# An antibody Fv against a Capnocytophaga antitoxin

One arginine on the target's helical surface meets both antibody chains at once, hydrogen-bonding to a heavy-chain asparagine and pairing with a light-chain aspartate. Nearby lie exposed aromatic rings and a helix lined with acidic side chains. The target is a ribbon-helix-helix domain protein from Capnocytophaga, the antitoxin component of a toxin-antitoxin system.

Target sequence: MLLEEEFEKALSLKEEPKSSLLMIDLVLLARSENISDKEIKATLRHLFVKYYEEGNNNNGESRDKADKIADLLDAIEYDRV

Starting Fv: VH: QVQLVQSGAEVKKPGASVKVSCKASGYTFTSYGMSWVRQAPGQGLEWMGVIYTGGSTKYAQKLQGRVTMTTDTSTSTAYMELRSLRSDDTAVYYCARRPNGILDVWGQGTTVTVSS VL: DIQMTQSPSSLSASVGDRVTITCRASEDISEYLSWYQQKPGKAPKLLIYALGVLATGVPSRFSGSGSGTDFTLTISSLQPEDFATYYCQQDLDPITFGQGTKLEIK

In silico complex, binder last:
Amino acid sequence: MLLEEEFEKALSLKEEPKSSLLMIDLVLLARSENISDKEIKATLRHLFVKYYEEGNNNNGESRDKADKIADLLDAIEYDRV
Amino acid sequence: QVQLVQSGAEVKKPGASVKVSCKASGYTFTSYGMSWVRQAPGQGLEWMGVIYTGGSTKYAQKLQGRVTMTTDTSTSTAYMELRSLRSDDTAVYYCARRPNGILDVWGQGTTVTVSS
Amino acid sequence: DIQMTQSPSSLSASVGDRVTITCRASEDISEYLSWYQQKPGKAPKLLIYALGVLATGVPSRFSGSGSGTDFTLTISSLQPEDFATYYCQQDLDPITFGQGTKLEIK
């Protein structure tokens, strides 16, 4: 599975909570395929840095994506996901 | 614009507690964790801990048992309480917004002086 | 905990100089490295995150480089406003900072 590509597809969905729930489902699916949390977090971090930088250049859609990824990374880190 | 505004300076005696507030504005408060960092006079930066978006916390091992970090999402305010104060807790205390371990926006700092 | 060691502890340089500050991690931290600038009496300010990405409003004379355990902050042409203390930070859990490097302008 191309994990980064699947996260990008989930982030492109405008409908909440559908987008955020799909992001969580992708984390669970990646784990079931023996992708480590280290690799999952690195993939999300790469996407976070991309959208965080774009959001700082007056891109509101990218800011919303960065916010979603940051929340998911925190959820993984403290074991809520 | 993202802003963190902290409560004012405190003077405390050893054995007391202090609770510093950090009011956030300009962003979705519930999307980012908050770290607390302190700096003793003439010293470097010392990470104290983090409160994550869901309310879970991690504290620096040195402070475990003496520190509590909380948030009030209705007022977009983070709090740090340090108990059983000692003279070596004298420092400037900062809150900092934490997008994935990056500390991108900092409060102005709160000076806490602990003296007998 | 991952230890961060900066060198030098302090340095003096002239306006226009190229300045480098190094930071070493006790284990591989990949690109999980940030740099902060702190001026006297002020809160720290994020300069660089994710190894080499400049924070908003940071002049292009600042750059970050390195890999794994060895990292460098470079100021290509030192300006008077660059007088400050600089900290590296790794953001793997738990967060730790370098001890700081004080940059003085001659």
């Amino acid at each position: 599975m191309l994990l980064e590509e699947e996260f990008e597809k989930a982030l492109s969905l405008k409908e909440e909570p559908k987008s955020s729930l799909l992001m969580i489902d992708l984390v669970l699916l990646a784990r079931s395929e023996n992708i480590s949390d280290k690799e999952i977090k690195a993939t999300l971090r790469h996407l976070f840095v991309k959208y965080y930088e774009e959001g700082n250049n007056n891109n509101g859609e990218s800011r919303d994506k960065a916010d979603k990824i940051a929340d998911l990374l925190d959820a993984i880190e403290y074991d809520r996901v | 614009q993202v802003q963190l505004v902290q409560s004012g300076a405190e003077v405390k005696k050893p054995g007391a507690s202090v609770k510093v507030s950090c009011k956030a504005s300009g962003y979705t408060f519930t999307s980012y964790g908050m770290s607390w960092v302190r700096q003793a006079p003439g010293q470097g930066l010392e990470w104290m801990g983090v409160i994550y978006t869901g309310g879970s916390t991690k504290y620096a091992q040195k402070l475990q048992g003496r520190v509590t970090m909380t948030t009030d999402t209705s007022t977009s305010t983070a709090y740090m309480e340090l108990r059983s104060l000692r003279s070596d807790d004298t420092a400037v205390y900062y809150c900092a917004r934490r997008p994935n371990g990056i500390l991108d926006v900092w409060g102005q700092g709160t000076t806490v002086t602990v003296s007998s | 905990d991952i230890q961060m060691t900066q060198s030098p502890s302090s340095l003096s340089a002239s306006v226009g100089d190229r300045v480098t500050i190094t930071c070493r991690a006790s284990e591989d931290i990949s690109e999980y490295l940030s740099w902060y600038q702190q001026k006297p009496g002020k809160a720290p300010k994020l300069l660089i995150y994710a190894l080499g990405v400049l924070a908003t409003g940071v002049p292009s004379r600042f750059s970050g480089s390195g890999s794994g355990t060895d990292f460098t902050l470079t100021i290509s042409s030192l300006q008077p406003e660059d007088f400050a203390t600089y900290y590296c930070q790794q953001d793997l859990d738990p967060i730790t900072f370098g001890q700081g490097t004080k940059l003085e302008i001659k």

Every structure and binding effect described here is computed rather than measured. Residues are numbered sequentially along each chain, not by an antibody scheme. Each mutant is made from, and compared with, the baseline, meaning the best design so far.

## The surface around the target's Phe48 and Tyr52

Once heavy-chain Y32W is introduced, the Fv is predicted to bind much more loosely. In CDR-H1, Tyr32 hydrogen-bonds to the target's Asp67 and rests against both Asp67 and Ala70. The tryptophan mutant yields no reliable model of the complex, so poor accommodation of the larger ring is only an inference.

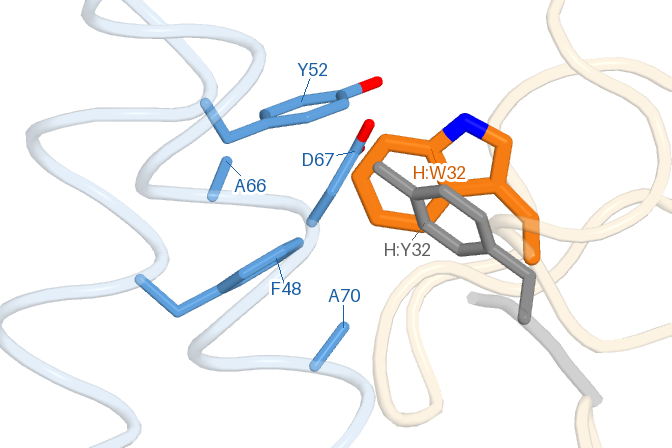
Heavy-chain Y32W near the target's Phe48, Asp67 and Ala70, with the old side chain gray, the new one orange and target residues blue. These views use one predicted model apiece and draw its polar contacts as dashes; the text goes by what most predictions agree on, which may be fewer bonds.

Following light-chain A50L, predicted binding falls sharply. The methyl group of Ala50, in CDR-L2, sits against the target's Val49. With leucine, no binding arrangement is dependable. A larger hydrophobe may simply lack room where alanine already reaches the target.

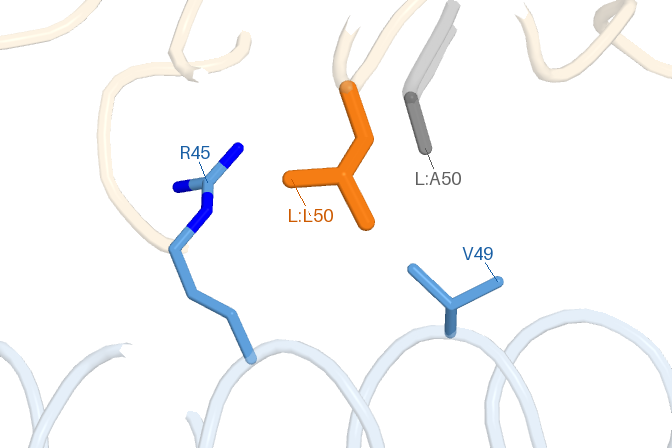
Light-chain A50L beside the target's Arg45 and Val49.

Heavy-chain D104E is likely to be highly detrimental to binding. Asp104 of CDR-H3 lies against the target's Tyr52 and hydrogen-bonds to it, and glutamate does both as well. Elsewhere, heavy-chain Asn100 loses its packing with the target's Phe48, and heavy-chain Arg97 comes close to the target's like-charged Arg63. New contacts from heavy-chain Thr53 and light-chain Asp91 do not compensate, suggesting that the extra methylene unsettles the wider fit.

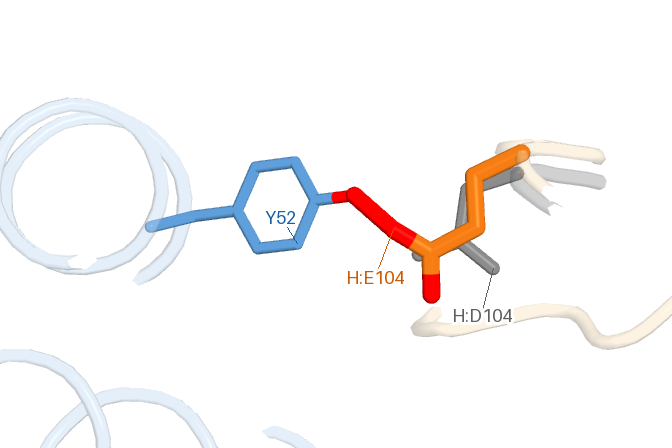
Heavy-chain D104E with the target's Tyr52.

When it comes to light-chain Y49K, modelled binding gets far worse. Tyr49 is a framework residue whose ring lies against the target's Tyr52. Lysine offers a flexible, charged chain in place of that flat surface, and the mutant has no trustworthy docked structure.

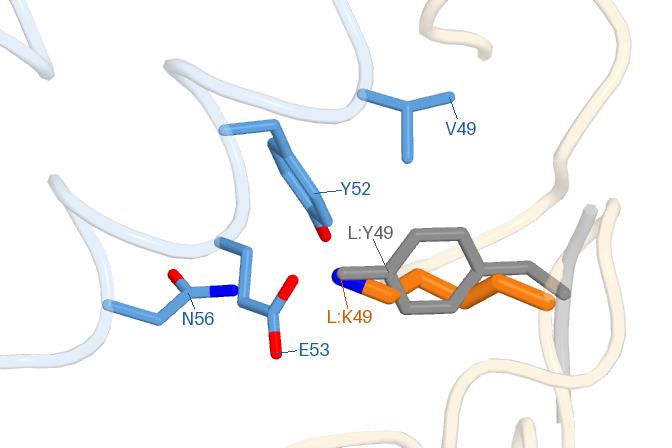
Light-chain Y49K, laid onto the earlier design's pose, near the target's Val49, Tyr52, Glu53 and Asn56.

With light-chain Y49N in place, the Fv is expected to hold the target much more loosely. Asparagine is short and neutral, yet it too leaves the complex without a convincing model. Since two quite different replacements fare alike, the likely common cause is loss of the ring that meets the target's Tyr52.

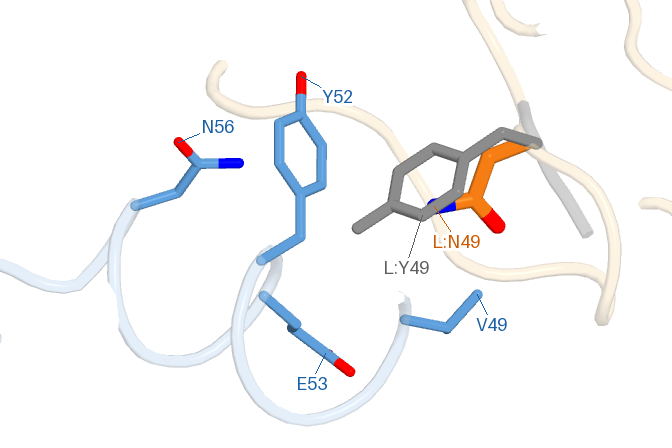
Light-chain Y49N, superimposed on the earlier design's pose, with the target's Val49, Tyr52, Glu53 and Asn56.

## The target's Asn56 and the neighbouring aromatic patch

After light-chain T56V, the Fv is predicted to bind about as tightly as the baseline. Thr56 of CDR-L2 only grazes the target's Asn56, while valine, with a methyl in place of the hydroxyl, settles against it. Nonpolar contact with a polar amide apparently earns little, and threonine stays.

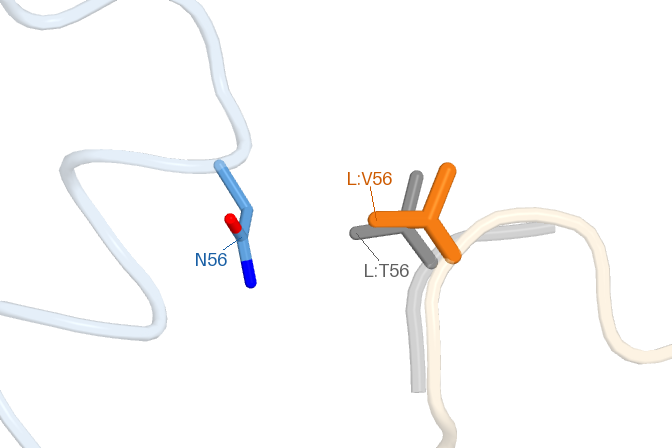
Light-chain T56V next to the target's Asn56.

Heavy-chain P99L is expected to be very damaging to binding. Pro99 presses against the target's Phe48, and its ring also restricts the CDR-H3 backbone. Leucine keeps the hydrophobic character but changes the shape and lifts that restraint. Either change could matter, and no reliable complex emerges to distinguish them.

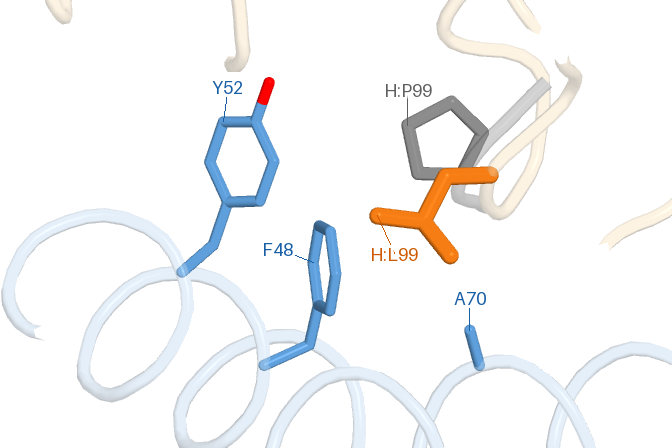
Heavy-chain P99L among the target's Phe48, Tyr52 and Ala70.

As for light-chain A55Q, predicted binding gets better. Ala55 of CDR-L2 makes no consistent contact with the target, whereas glutamine reaches far enough to hydrogen-bond to both Tyr52 and Asn56. Light-chain Glu31 also gains a salt bridge to the target's Arg45. An amide can both donate and accept hydrogen bonds, which plausibly suits these polar partners. This mutant becomes the baseline.

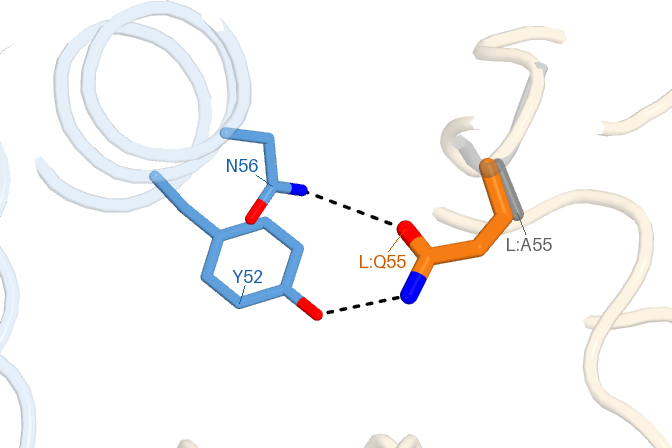
Light-chain A55Q with the target's Tyr52 and Asn56.

## The acidic helix

Once heavy-chain T53G is made, the Fv is predicted to bind more loosely. Thr53 of CDR-H2 hydrogen-bonds to the target's Asp71, but glycine has no side chain to do so and merely brushes Asp74. The target's Arg45 also loses a hydrogen bond from heavy-chain Asn100 and its salt bridge with light-chain Glu31. The small hydroxyl-bearing side chain may therefore help seat the whole Fv.

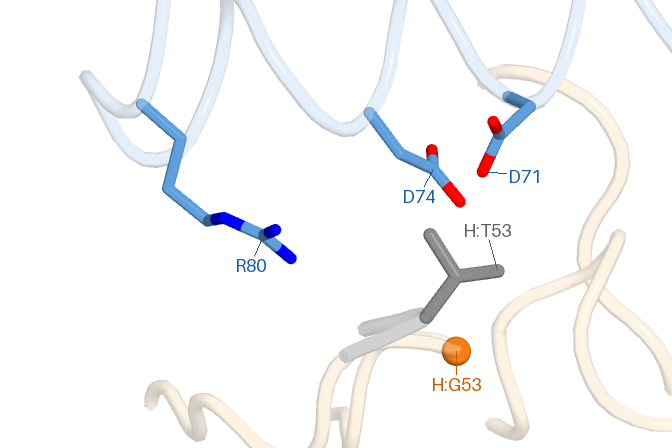
Heavy-chain T53G near the target's Asp71, Asp74 and Arg80.

Following heavy-chain T53H, computed binding weakens. Histidine can form hydrogen bonds, but here it only skims the target's Asp71 and Arg80, and threonine's bond is lost. Heavy-chain Tyr52 stops packing against the target's Glu77, while the salt bridges from heavy-chain Arg98 to the target's Asp74 and from light-chain Glu31 to the target's Arg45 disappear. Polarity without the right geometry seems insufficient.

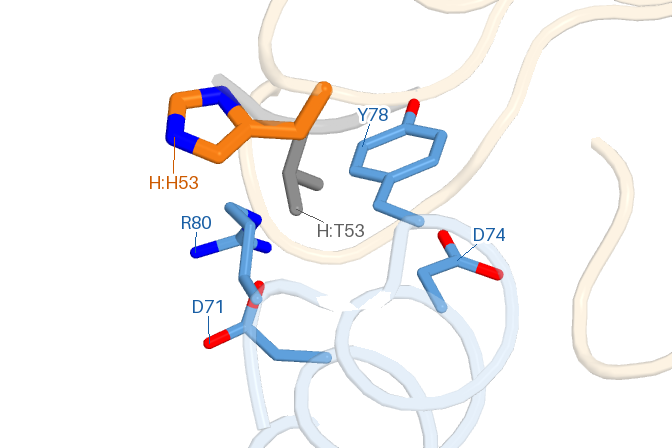
Heavy-chain T53H among the target's Asp71, Asp74, Tyr78 and Arg80.

Heavy-chain Y32R is likely to be strongly detrimental to binding. Arginine forms a salt bridge with the target's Asp67, replacing tyrosine's hydrogen bond and its packing against Asp67 and Ala70. The target's Arg45 again loses a hydrogen bond from heavy-chain Asn100 and the bridge from light-chain Glu31. Complementary charge on a long, flexible chain appears to be a poor exchange for a fitted ring.

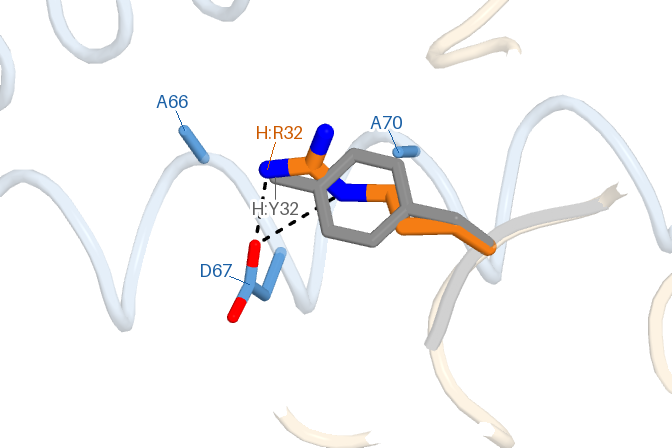
Heavy-chain Y32R beside the target's Ala66, Asp67 and Ala70.

## Glu53 and the other carboxylates of the target

When it comes to light-chain V53K, modelled binding improves. Val53 of CDR-L2 scarcely reaches the target's Val49 and Glu53. Lysine lays its hydrocarbon stem against Val49 and forms a salt bridge with Glu53, so both parts of the side chain seem well matched. Heavy-chain Thr53 also gains a backbone hydrogen bond to the target's Asp74. Lys53 joins Gln55 on the light chain of the baseline.

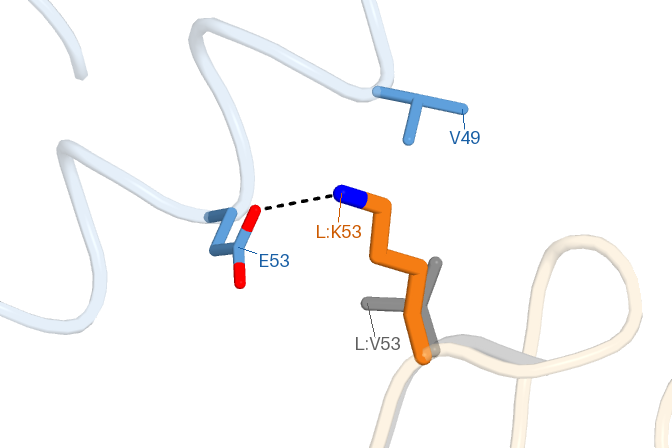
Light-chain V53K with the target's Val49 and Glu53.

When heavy-chain Y32W is made on this baseline, the Fv is predicted to bind more loosely. This time the complex can be modelled: tryptophan keeps tyrosine's hydrogen bond to the target's Asp67, packs against Asp67 and Ala70, and additionally reaches Phe48. These contacts do not explain the decline, though tryptophan is now disfavored in two backgrounds.

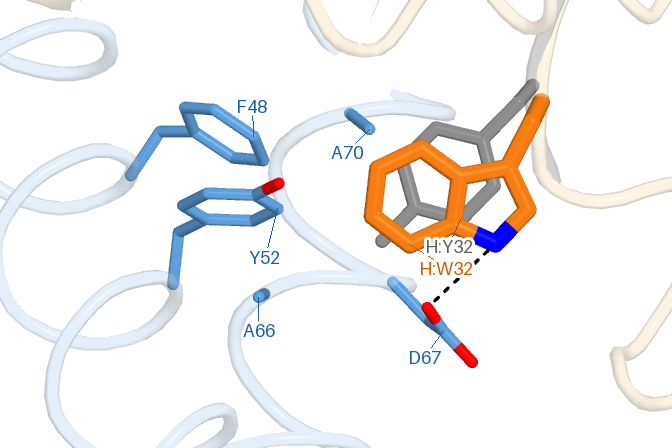
Heavy-chain Y32W near the target's Phe48, Tyr52, Asp67 and Ala70.

After heavy-chain T57V, the Fv is expected to bind less tightly. Thr57 of CDR-H2 has no persistent contact with the target, and valine makes only glancing contact with Tyr78. Nearby, heavy-chain Thr53 loses its packing against the target's Asp74. The effect may be indirect, with the hydroxyl of Thr57 helping to shape the loop.

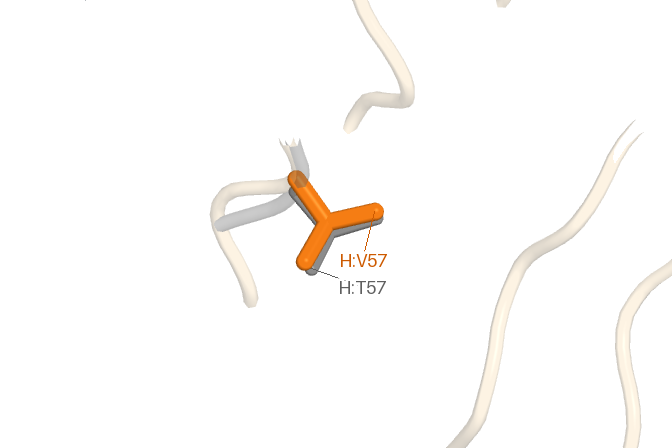
Heavy-chain T57V, with no target residue close enough to be drawn.

Heavy-chain T53K is likely to be detrimental to binding. In this baseline, Thr53 hydrogen-bonds to the target's Asp71 and meets Asp74 through both packing and a backbone hydrogen bond. Lysine lies against Asp71, forms a salt bridge with it and makes a backbone hydrogen bond to the target's Tyr78, but gives up the Asp74 contacts. Together with glycine and histidine, it suggests that threonine's compact shape and hydroxyl are hard to replace.

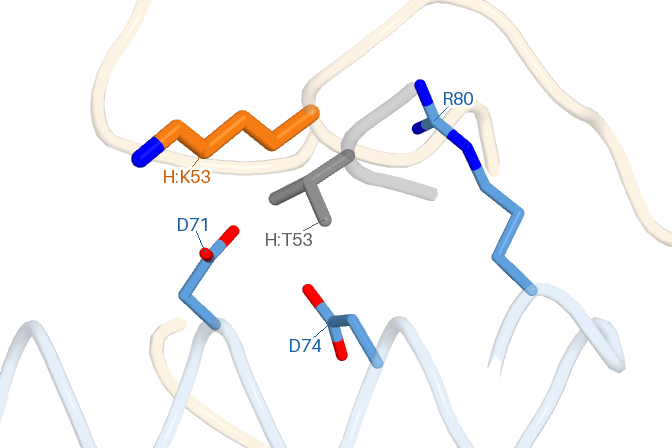
Heavy-chain T53K near the target's Asp71, Asp74 and Arg80.

As for heavy-chain Y32H, predicted binding gets stronger. Histidine preserves tyrosine's hydrogen bond and packing with the target's Asp67, but no longer rests on Ala70, and heavy-chain Thr53 loses its backbone hydrogen bond to the target's Asp74. The contacts alone do not account for the gain. Given the tryptophan and arginine results, a compact polar ring may simply fit best beside Asp67. The substitution is kept.

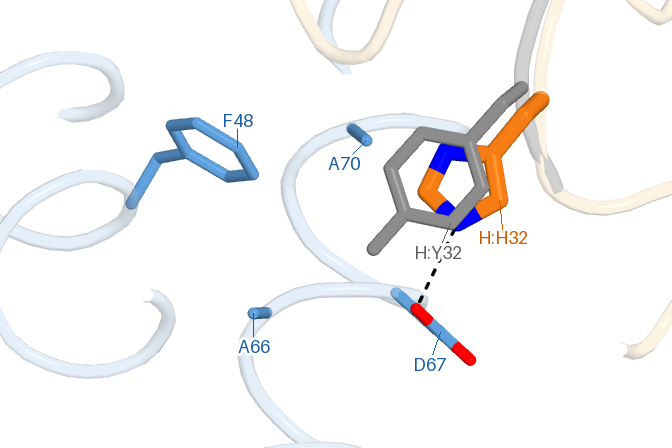
Heavy-chain Y32H with the target's Phe48, Ala66, Asp67 and Ala70.

## The whole interface

The best design overall combines heavy-chain Y32H + light-chain V53K + light-chain A55Q. It is predicted to bind far better than the starting Fv, and its interface is modelled with confidence.

Final Fv: VH: QVQLVQSGAEVKKPGASVKVSCKASGYTFTSHGMSWVRQAPGQGLEWMGVIYTGGSTKYAQKLQGRVTMTTDTSTSTAYMELRSLRSDDTAVYYCARRPNGILDVWGQGTTVTVSS VL: DIQMTQSPSSLSASVGDRVTITCRASEDISEYLSWYQQKPGKAPKLLIYALGKLQTGVPSRFSGSGSGTDFTLTISSLQPEDFATYYCQQDLDPITFGQGTKLEIK

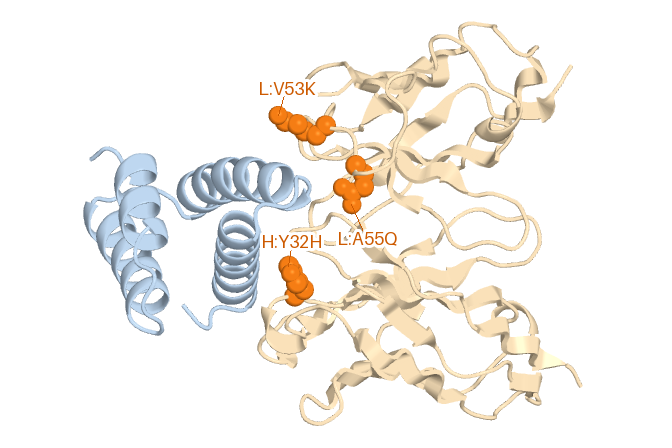
The final complex, with the target pale blue, the Fv pale orange and side chains that differ from the start shown as orange spheres.

The predictions favor keeping the close-fitting residues around the target's Phe48, Val49 and Tyr52: heavy-chain Pro99, the short carboxylate of heavy-chain Asp104, the ring of light-chain Tyr49 and the small light-chain Ala50. Along the acidic helix, they favor a compact hydrogen-bonding ring at heavy-chain position 32 for Asp67 and threonine at heavy-chain position 53 for Asp71, with threonine also retained at heavy-chain position 57.

Where the light chain initially falls short of the target, longer polar side chains are favored: glutamine at position 55 for Tyr52 and Asn56, and lysine at position 53 for Val49 and Glu53. The final model also holds the target's Arg45 with heavy-chain Asn100 and light-chain Glu31, Tyr32 and Asp91. Heavy-chain Arg98 and Lys58 pair with the target's Asp74 and Glu77, and heavy-chain Tyr52 rests against Asp74 and Tyr78, although none of these positions is tested by substitution.

The predictions disfavor enlarging side chains that already fit, removing the ring that meets the target's Tyr52, and trading an established contact for a long basic side chain merely because an aspartate lies nearby.